# Side-chain swaps in a minibinder against a Vibrio phage tail fiber protein

The target is a phage tail fiber protein from Vibrio, possibly a single domain of it.

Target sequence: MGEEKEHQKVTAYLKSNGTESKEFGDKTLVTDNYTLESPSTQWDEWNGTAWVTNQSNKHIAEYNQADSARRAAYREVSDPLYMEALRQESRGLTDEAAEYRAQADAAVELIKLNLPWPEPLTN

Starting binder sequence: SEREEIDRKFLNEFFDEEIAEEVLRAIMEEIEEYGGDAIAYIKITLSVFREYKEKYREKFEEKVRQR

Folding the sequences together gives this model.
């Protein structure tokens, strides 16, 4: 005679999309389109046996995120400084314009350093 | 932190090591009170950089000439 035990709820991950998960009442209820193995990243794809990170999709997503963040930083930080340099130049204030330009150049370098492109894929 | 090391590398291009650490401490102090995203971090870093460029202008200009 089997023992009556409290159901042990489990979380399982959809094989076609590892970012979707579902709670099952116990592991015997998990359907074949789910796995108990959790993906490591949002770019993981089920290969029939294990989660494997799609490095190309991860790289593309990270590149687009860095590109979008850089454009926002240029718009908010460095571009206004370059515009101020142009205003000072148009007034004949050459030394003042050079100072604004130097600040804008420093801002661009900091933006690049703090919002780097993802590392290139290697093979 | 990763951002701290990035700023240290940047600051060492413009300041002697001792001054660069002073600037970095000032940046970290400002960040601690505000927190924020990467753009806010960059704005604070540039604000402090500008302040210390003026505080140590002679040494700053000497270092930049060597670049």
């Amino acid at each position: 005679m089997g023992e009556e035990k409290e159901h042990q709820k489990v979380t399982a991950y959809l094989k076609s999309n590892g970012t979707e998960s579902k709670e099952f009442g116990d592991k015997t209820l998990v359907t074949d389109n789910y796995t108990l193995e959790s993906p490591s990243t949002q770019w993981d794809e089920w290969n029939g046996t294990a989660w494997v990170t799609n490095q190309s999709n991860k790289h593309i997503a990270e590149y687009n995120q860095a590109d979008s963040a850089r454009r926002a930083a240029y718009r908010e930080v460095s571009d206004p400084l370059y515009m101020e340099a142009l205003r000072q130049e148009s007034r004949g204030l050459t030394d003042e314009a050079a100072e604004y330009r130097a600040q804008a150049d420093a801002a661009v370098e900091l933006i690049k350093l703090n919002l780097p492109w993802p590392e290139p894929l290697t093979n | 932190s990763e951002r701290e090391e990035i700023d240290r590398k940047f600051l060492n291009e413009f300041f002697d090591e001792e001054i660069a650490e002073e600037v970095l401490r000032a940046i970290m102090e400002e960040i601690e009170e505000y927190g924020g995203d990467a753009i806010a971090y960059i704005k604070i870093t540039l604000s402090v950089f500008r302040e210390y460029k003026e505080k140590y202008r002679e040494k700053f200009e000497e270092k930049v000439r060597q670049r």

All structures and effects described here are computed predictions, and none has been confirmed by experiment.

## Round 1: I42→K

The I42→K swap in binder helix 3 is predicted to weaken binding. Isoleucine rests against target I111, N114 and L115, whereas the lysine variant cannot be placed on the target with confidence. A charge is probably costly in this largely nonpolar patch. The starting design remains the running best.

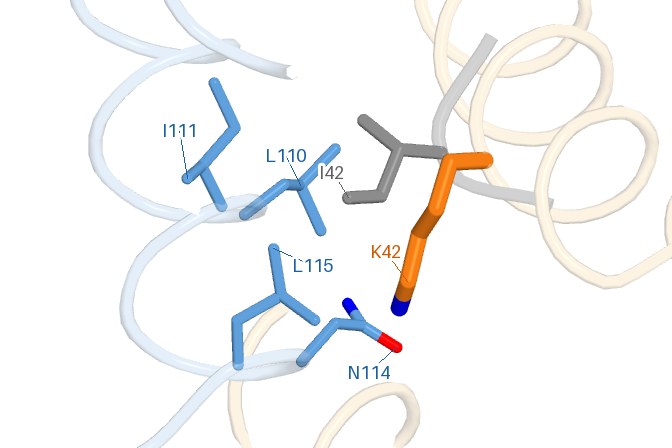
I42→K laid onto the earlier pose, with the old side chain gray, the new one orange, and target L110, I111, N114 and L115 blue. In every panel, a dashed line is a polar contact in that particular model; the text goes by what most predictions agree on, which may be fewer bonds.

## Round 2: R50→V

R50→V, further along helix 3, is predicted to strengthen binding greatly. Both side chains lie against target Q103, so the contacts do not explain the gain. A compact, uncharged residue may simply fit more easily in this version of the interface. V50 is carried forward in the new running best.

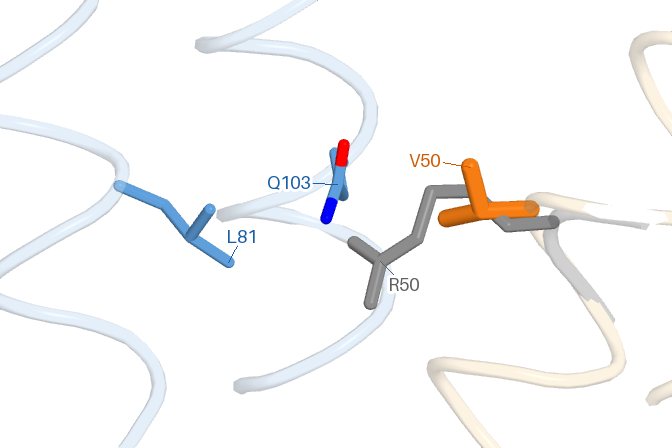
R50→V with target L81 and Q103.

## Round 3: I42→V

Shortening a helix 3 side chain with I42→V is predicted to be strongly deleterious. In the running best, the isoleucine reaches target V77, I111 and N114; with valine, no reliable binding arrangement emerges. Valine keeps the nonpolar, branched character but is a carbon smaller, which suggests that reach matters here as well as chemistry. I42 stays.

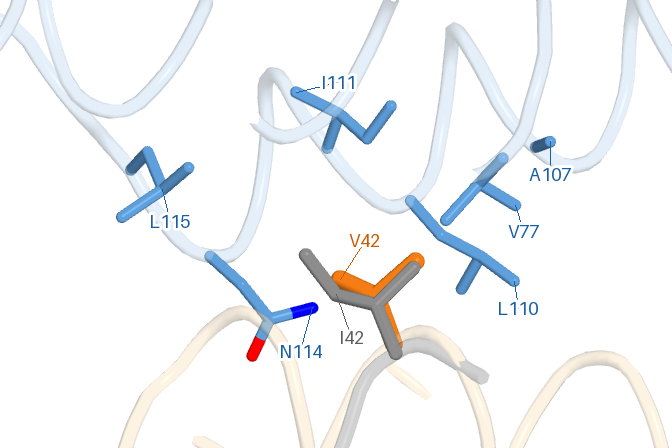
I42→V among target V77, A107, L110, I111, N114 and L115.

## Round 4: A38→G

A38→G in helix 3 is predicted to weaken binding sharply. The alanine only grazes target L115, yet without it the binder's placement becomes uncertain. So light a contact hardly accounts for the loss. Glycine's flexibility may instead loosen the helix that carries binder I39 and I42. The swap is dropped.

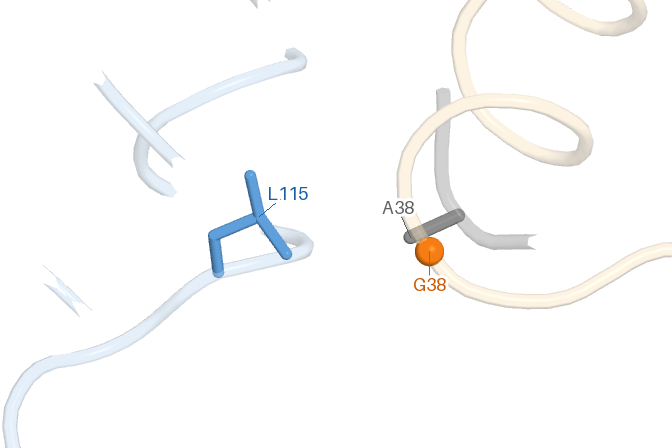
A38→G beside target L115.

## Round 5: F10→T/L46→Y/R57→Y

Together, F10→T/L46→Y/R57→Y are predicted to be highly deleterious. Beforehand, binder F10 in helix 1 covers target A106, E109, L110 and L113, binder L46 in helix 3 meets target A107 and L110, and binder R57 in helix 4 forms a salt bridge with target E99. The variant has no dependable pose. Lost nonpolar surface, crowding and a missing charge pair are all plausible causes, but they cannot be separated. None of the swaps is kept.

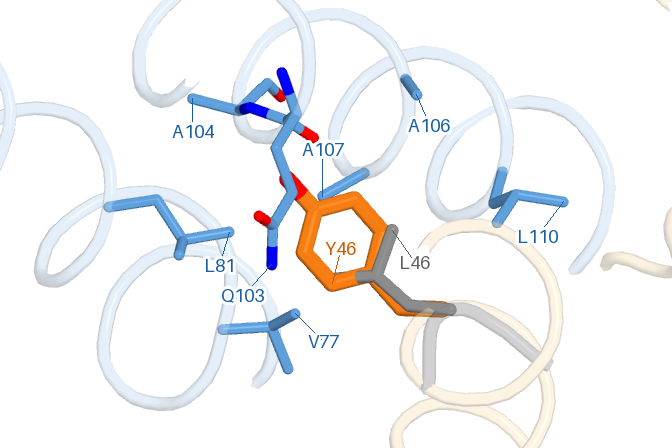
L46→Y laid onto the earlier pose, near target V77, L81, Q103, A107 and L110.

## Round 6: D7→I

In helix 1, D7→I is predicted to be beneficial. The aspartate brushes target L110 and N114, while the isoleucine holds no consistent contact with the target, so new packing does not explain the result. Removing a negative charge from the edge of a nonpolar surface may help. This variant becomes the running best, carrying I7 and V50.

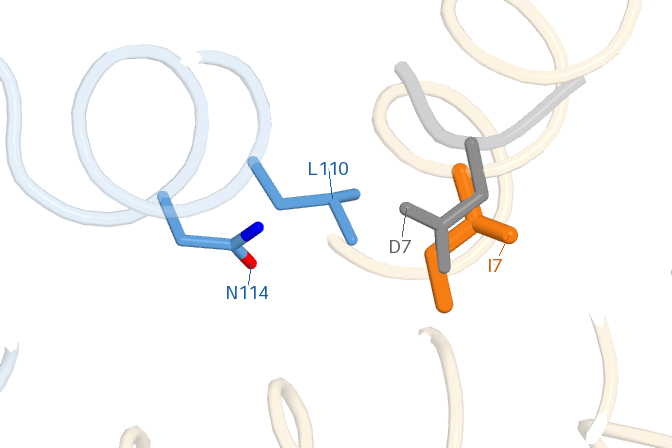
D7→I near target L110 and N114.

## Round 7: E13→Y

E13→Y, also in helix 1, is predicted to weaken binding substantially. The glutamate sits near target E109, a pairing of like charges that looks unfavorable. Tyrosine, however, finds no lasting partner, the binder shifts, and binder K43 loses its packing against target E76. The rearrangement may cost more than any relief from repulsion provides. E13 is retained.

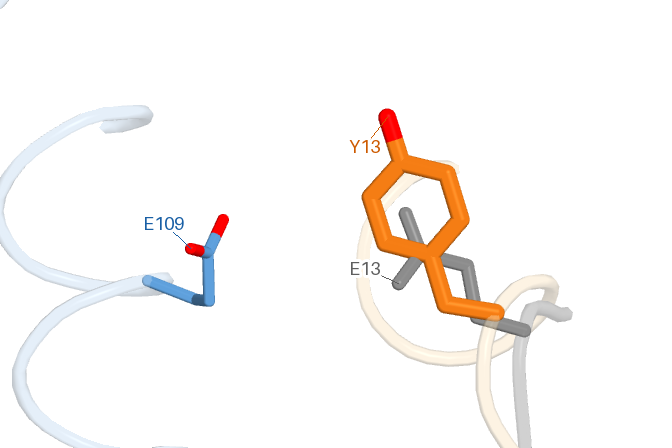
E13→Y beside target E109.

## Round 8: E2→K

The charge reversal E2→K, at the start of helix 1, is predicted to be neutral. Neither glutamate nor lysine engages the target steadily, which is consistent with charge mattering little there in this pose. The running best keeps E2.

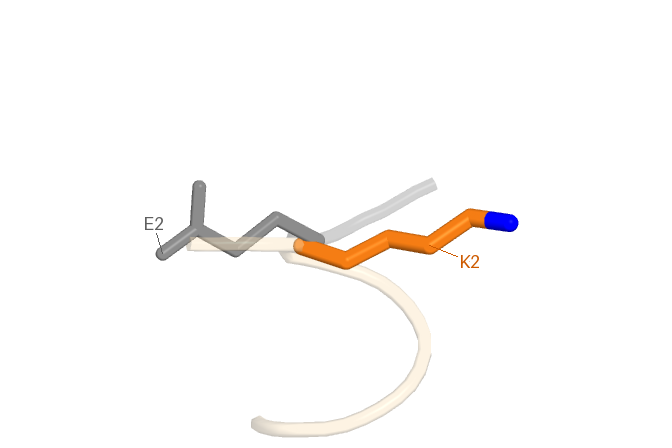
E2→K, with no target residue near enough to be drawn.

## Round 9: I6→Y/I39→M/L46→E

The combination I6→Y/I39→M/L46→E is predicted to be strongly deleterious. In the running best, I6 in helix 1 touches target L113. On binder helix 3, I39 lies against target A72, A73 and E76, and L46 against target Q103, A107 and L110. The variant cannot be positioned reliably. A carboxylate in the leucine's mostly nonpolar site is a reasonable suspect, although either accompanying swap could contribute. All are discarded.

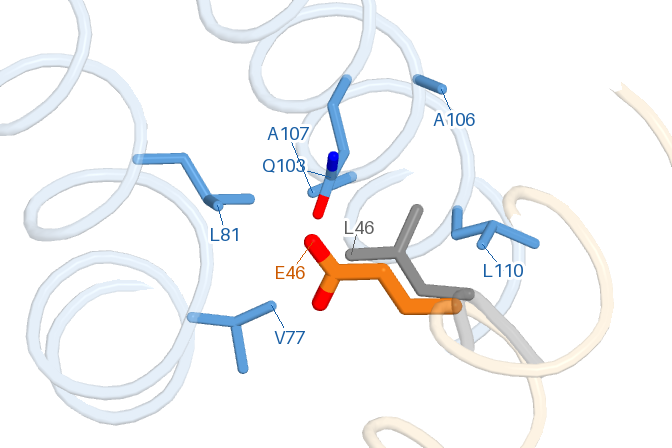
L46→E laid onto the earlier pose, among target V77, L81, Q103, A106, A107 and L110.

## Round 10: E2→K/I6→V/Y34→N

E2→K/I6→V/Y34→N is predicted to leave binding about the same. Valine at binder position 6 preserves the contact with target L113. Binder position 2 in helix 1 and position 34 in helix 2 have no stable target partner before or after. The smaller valine appears adequate in this combination, and the running best is unchanged.

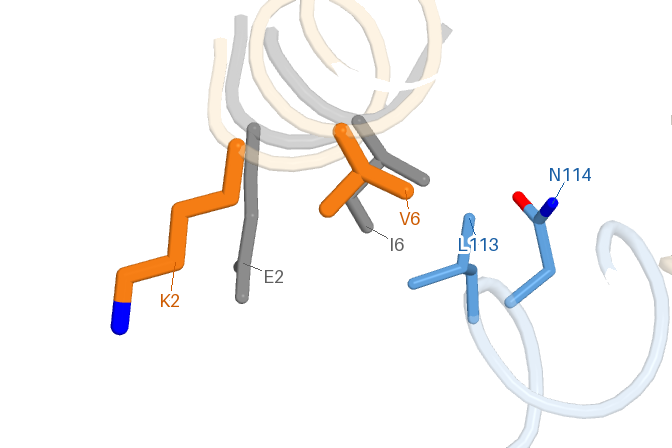
I6→V and E2→K, with target L113 and N114.

## Round 11: I42→V

Repeated on the running best that now includes I7, I42→V is again predicted to weaken binding greatly. This time the variant has a readable pose: valine keeps target I111 and N114 and picks up L110, but no longer reaches V77. Isoleucine seems valuable because it spans the gap between target V77 and I111. The swap is rejected.

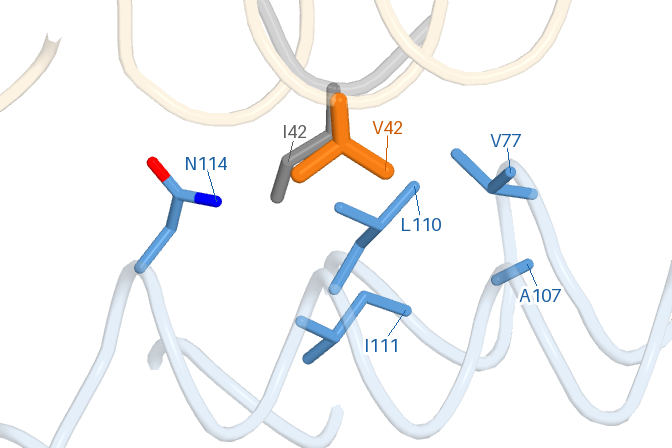
I42→V with target V77, A107, L110, I111 and N114.

## Round 12: L46→S

On its own, L46→S in helix 3 is predicted to be highly deleterious. Leucine contacts target Q103, A107 and L110, while serine retains only A107. Binder I39 and K43 also lose their packing against target E76. A small polar side chain probably leaves this site underfilled and disturbs the seating of the helix. L46 stays.

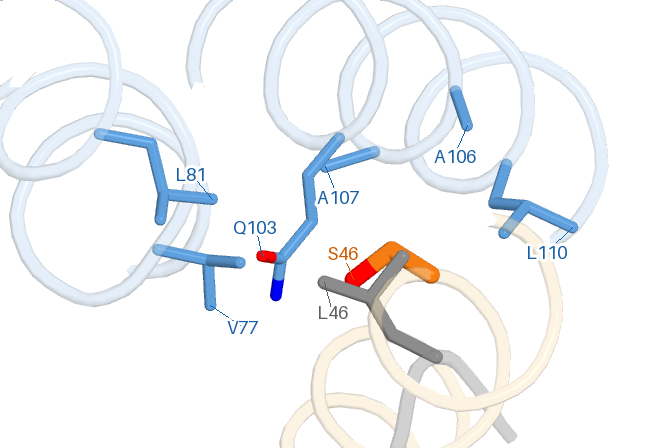
L46→S among target V77, L81, Q103, A106, A107 and L110.

## Round 13: F10→V

F10→V in helix 1 is predicted to weaken binding severely. The ring spreads across target A106, E109, L110 and L113, whereas valine reaches just A106 and L110. Binder F14 now meets target A106 and binder A38 meets target L115, but binder I39 loses target E76, and binder E61 approaches the like-charged target E99. The new contacts apparently cannot replace the ring's broad coverage, and F10 is kept.

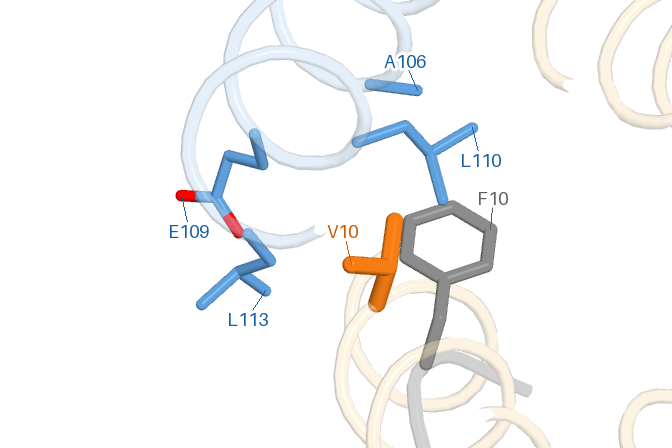
F10→V with target A106, E109, L110 and L113.

## Round 14: I6→V/F10→L/V50→I

As a set, I6→V/F10→L/V50→I is predicted to be deleterious. Binder V6 still touches target L113, and binder I50 still touches target Q103. Leucine at position 10 holds target A106, E109 and L110 but gives up L113. Binder I7, F14 and A38 gain contacts with target L113, A106 and L115, respectively, while binder I39 parts from target E76. Loss of the ring may contribute, as in round 13, but it is not isolated here. The running best stands.

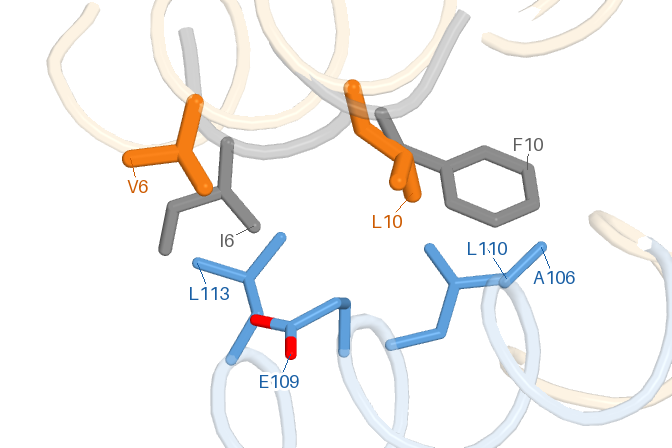
F10→L and I6→V, with the old binder laid onto the new pose, near target A106, E109, L110 and L113.

## Round 15: I39→F

Enlarging a helix 3 side chain through I39→F is predicted to be strongly deleterious. Both residues contact target A72 and A73, but phenylalanine loses the isoleucine's contact with target E76. A flat, rigid ring may follow this surface less well than a branched aliphatic chain. I39 remains.

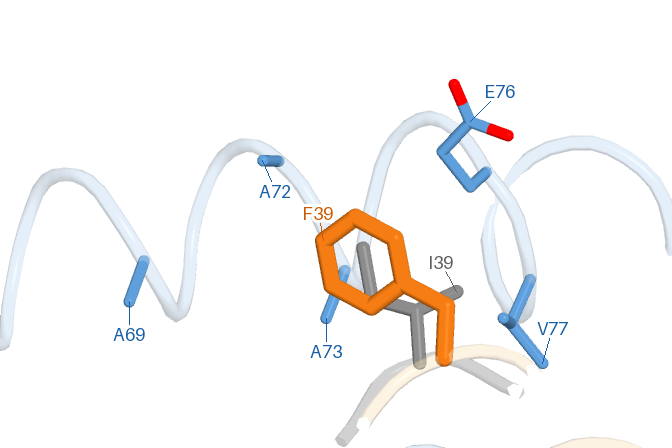
I39→F beside target A69, A72, A73, E76 and V77.

## Round 16: R57→K

R57→K in helix 4 is predicted to weaken binding. Arginine forms a salt bridge with target E99, while lysine carries the same charge but makes no persistent target contact. The longer reach and broader hydrogen-bonding group of arginine likely matter in this pose. The swap is not carried forward.

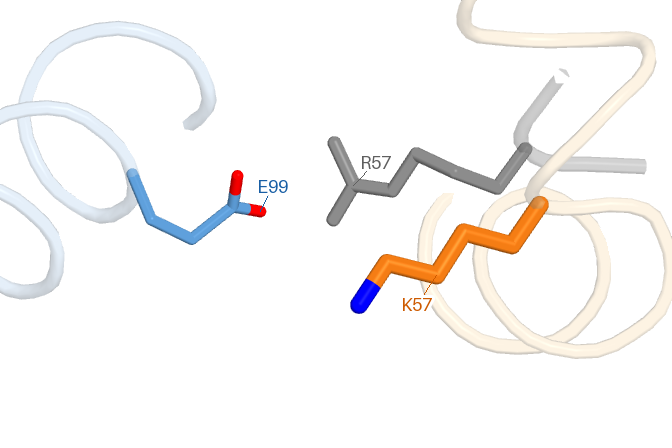
R57→K near target E99.

## Round 17: R3→K/I6→V/V50→R

R3→K/I6→V/V50→R is predicted to strengthen binding. In helix 1, binder R3 only skims target N114, whereas K3 hydrogen-bonds to it and lies against both it and target L113. Binder position 6 moves from target L113 to E109 and L110. In helix 3, the restored R50 hydrogen-bonds to target Q103, where valine simply made contact, and binder A38 settles against target L115.

The new hydrogen bonds may contribute, but no single swap can take the credit. Since removing R50 is favorable in round 2, its value may depend on the surrounding residues, or the other swaps may offset its cost. The whole set enters the running best.

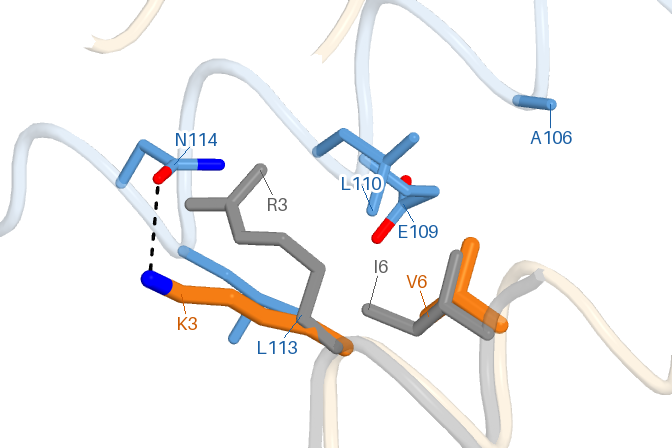
I6→V and R3→K, with the old binder laid onto the new pose, near target A106, E109, L110, L113 and N114.

## Round 18: F49→S

F49→S in helix 3 is predicted to be highly deleterious. Phenylalanine leans on target Q103, and serine has no regular target partner. The pose shifts: binder E2 and K3 lose their packing against target L113, and K3 also against target N114. Binder V6 moves onto those residues, and binder F10 gains target L110. The ring may therefore help set the orientation of the whole binder. F49 is retained.

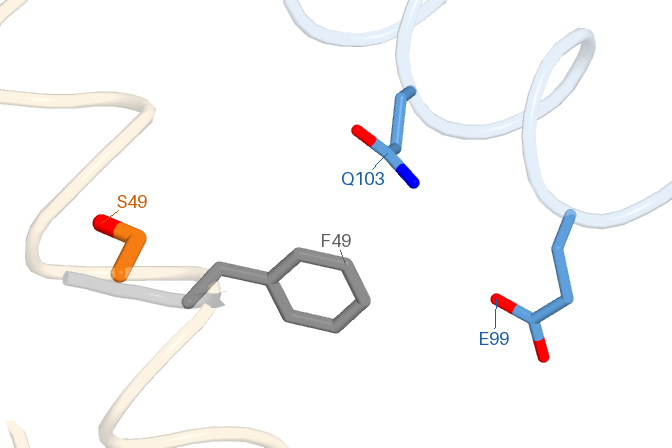
F49→S with target E99 and Q103.

## The resulting design

The overall best is the round 17 design, which is predicted to bind far more strongly than the start and has a confidently modelled interface. Its net changes are R3→K/I6→V/D7→I, with position 50 back at arginine.

Final binder sequence: SEKEEVIRKFLNEFFDEEIAEEVLRAIMEEIEEYGGDAIAYIKITLSVFREYKEKYREKFEEKVRQR

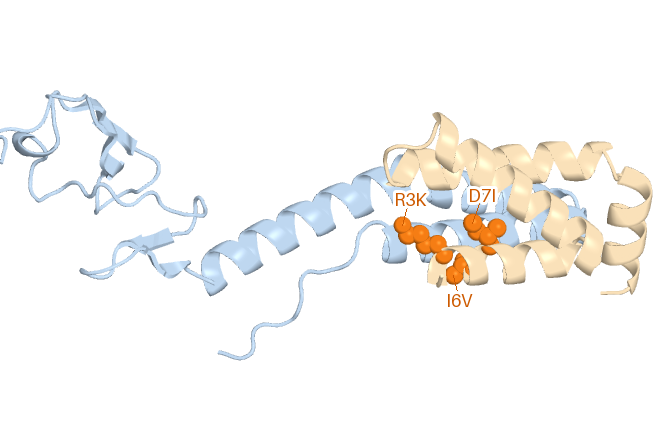
The whole final complex, with the target pale blue, the binder pale orange and the side chains that differ from the start as orange spheres.

## What this target wants from a binder

The predictions favor closely fitted nonpolar side chains along binder helix 3. Isoleucine is preferred at 39, against target A73 and E76, and at 42, against target A107, L110 and I111 in the final pose. Binder L46 and F49 both finish against target Q103, and alanine is preferred to glycine at binder position 38. In helix 1 they favor the broad ring of F10, which ends up on target A102, Q103 and A106. They also favor isoleucine over aspartate at 7, and K3 with V6 as part of the set that restores R50.

Polar contacts flank this core. Binder K3 and R50 hydrogen-bond to target N114 and Q103, and binder K43 and K53 form salt bridges with target E76 and E99, although neither of these last two lysines is swapped. Arginine is preferred to lysine at binder position 57 when tested, but its salt bridge is absent from the final interface. Position 50 is best judged together with the rest of the design.

The predictions disfavor shortening or charging binder I42, putting an aromatic ring at 39, shrinking F10, and placing serine at 46 or 49. They also disfavor tyrosine at binder position 13, even though it removes a like-charge pairing with target E109.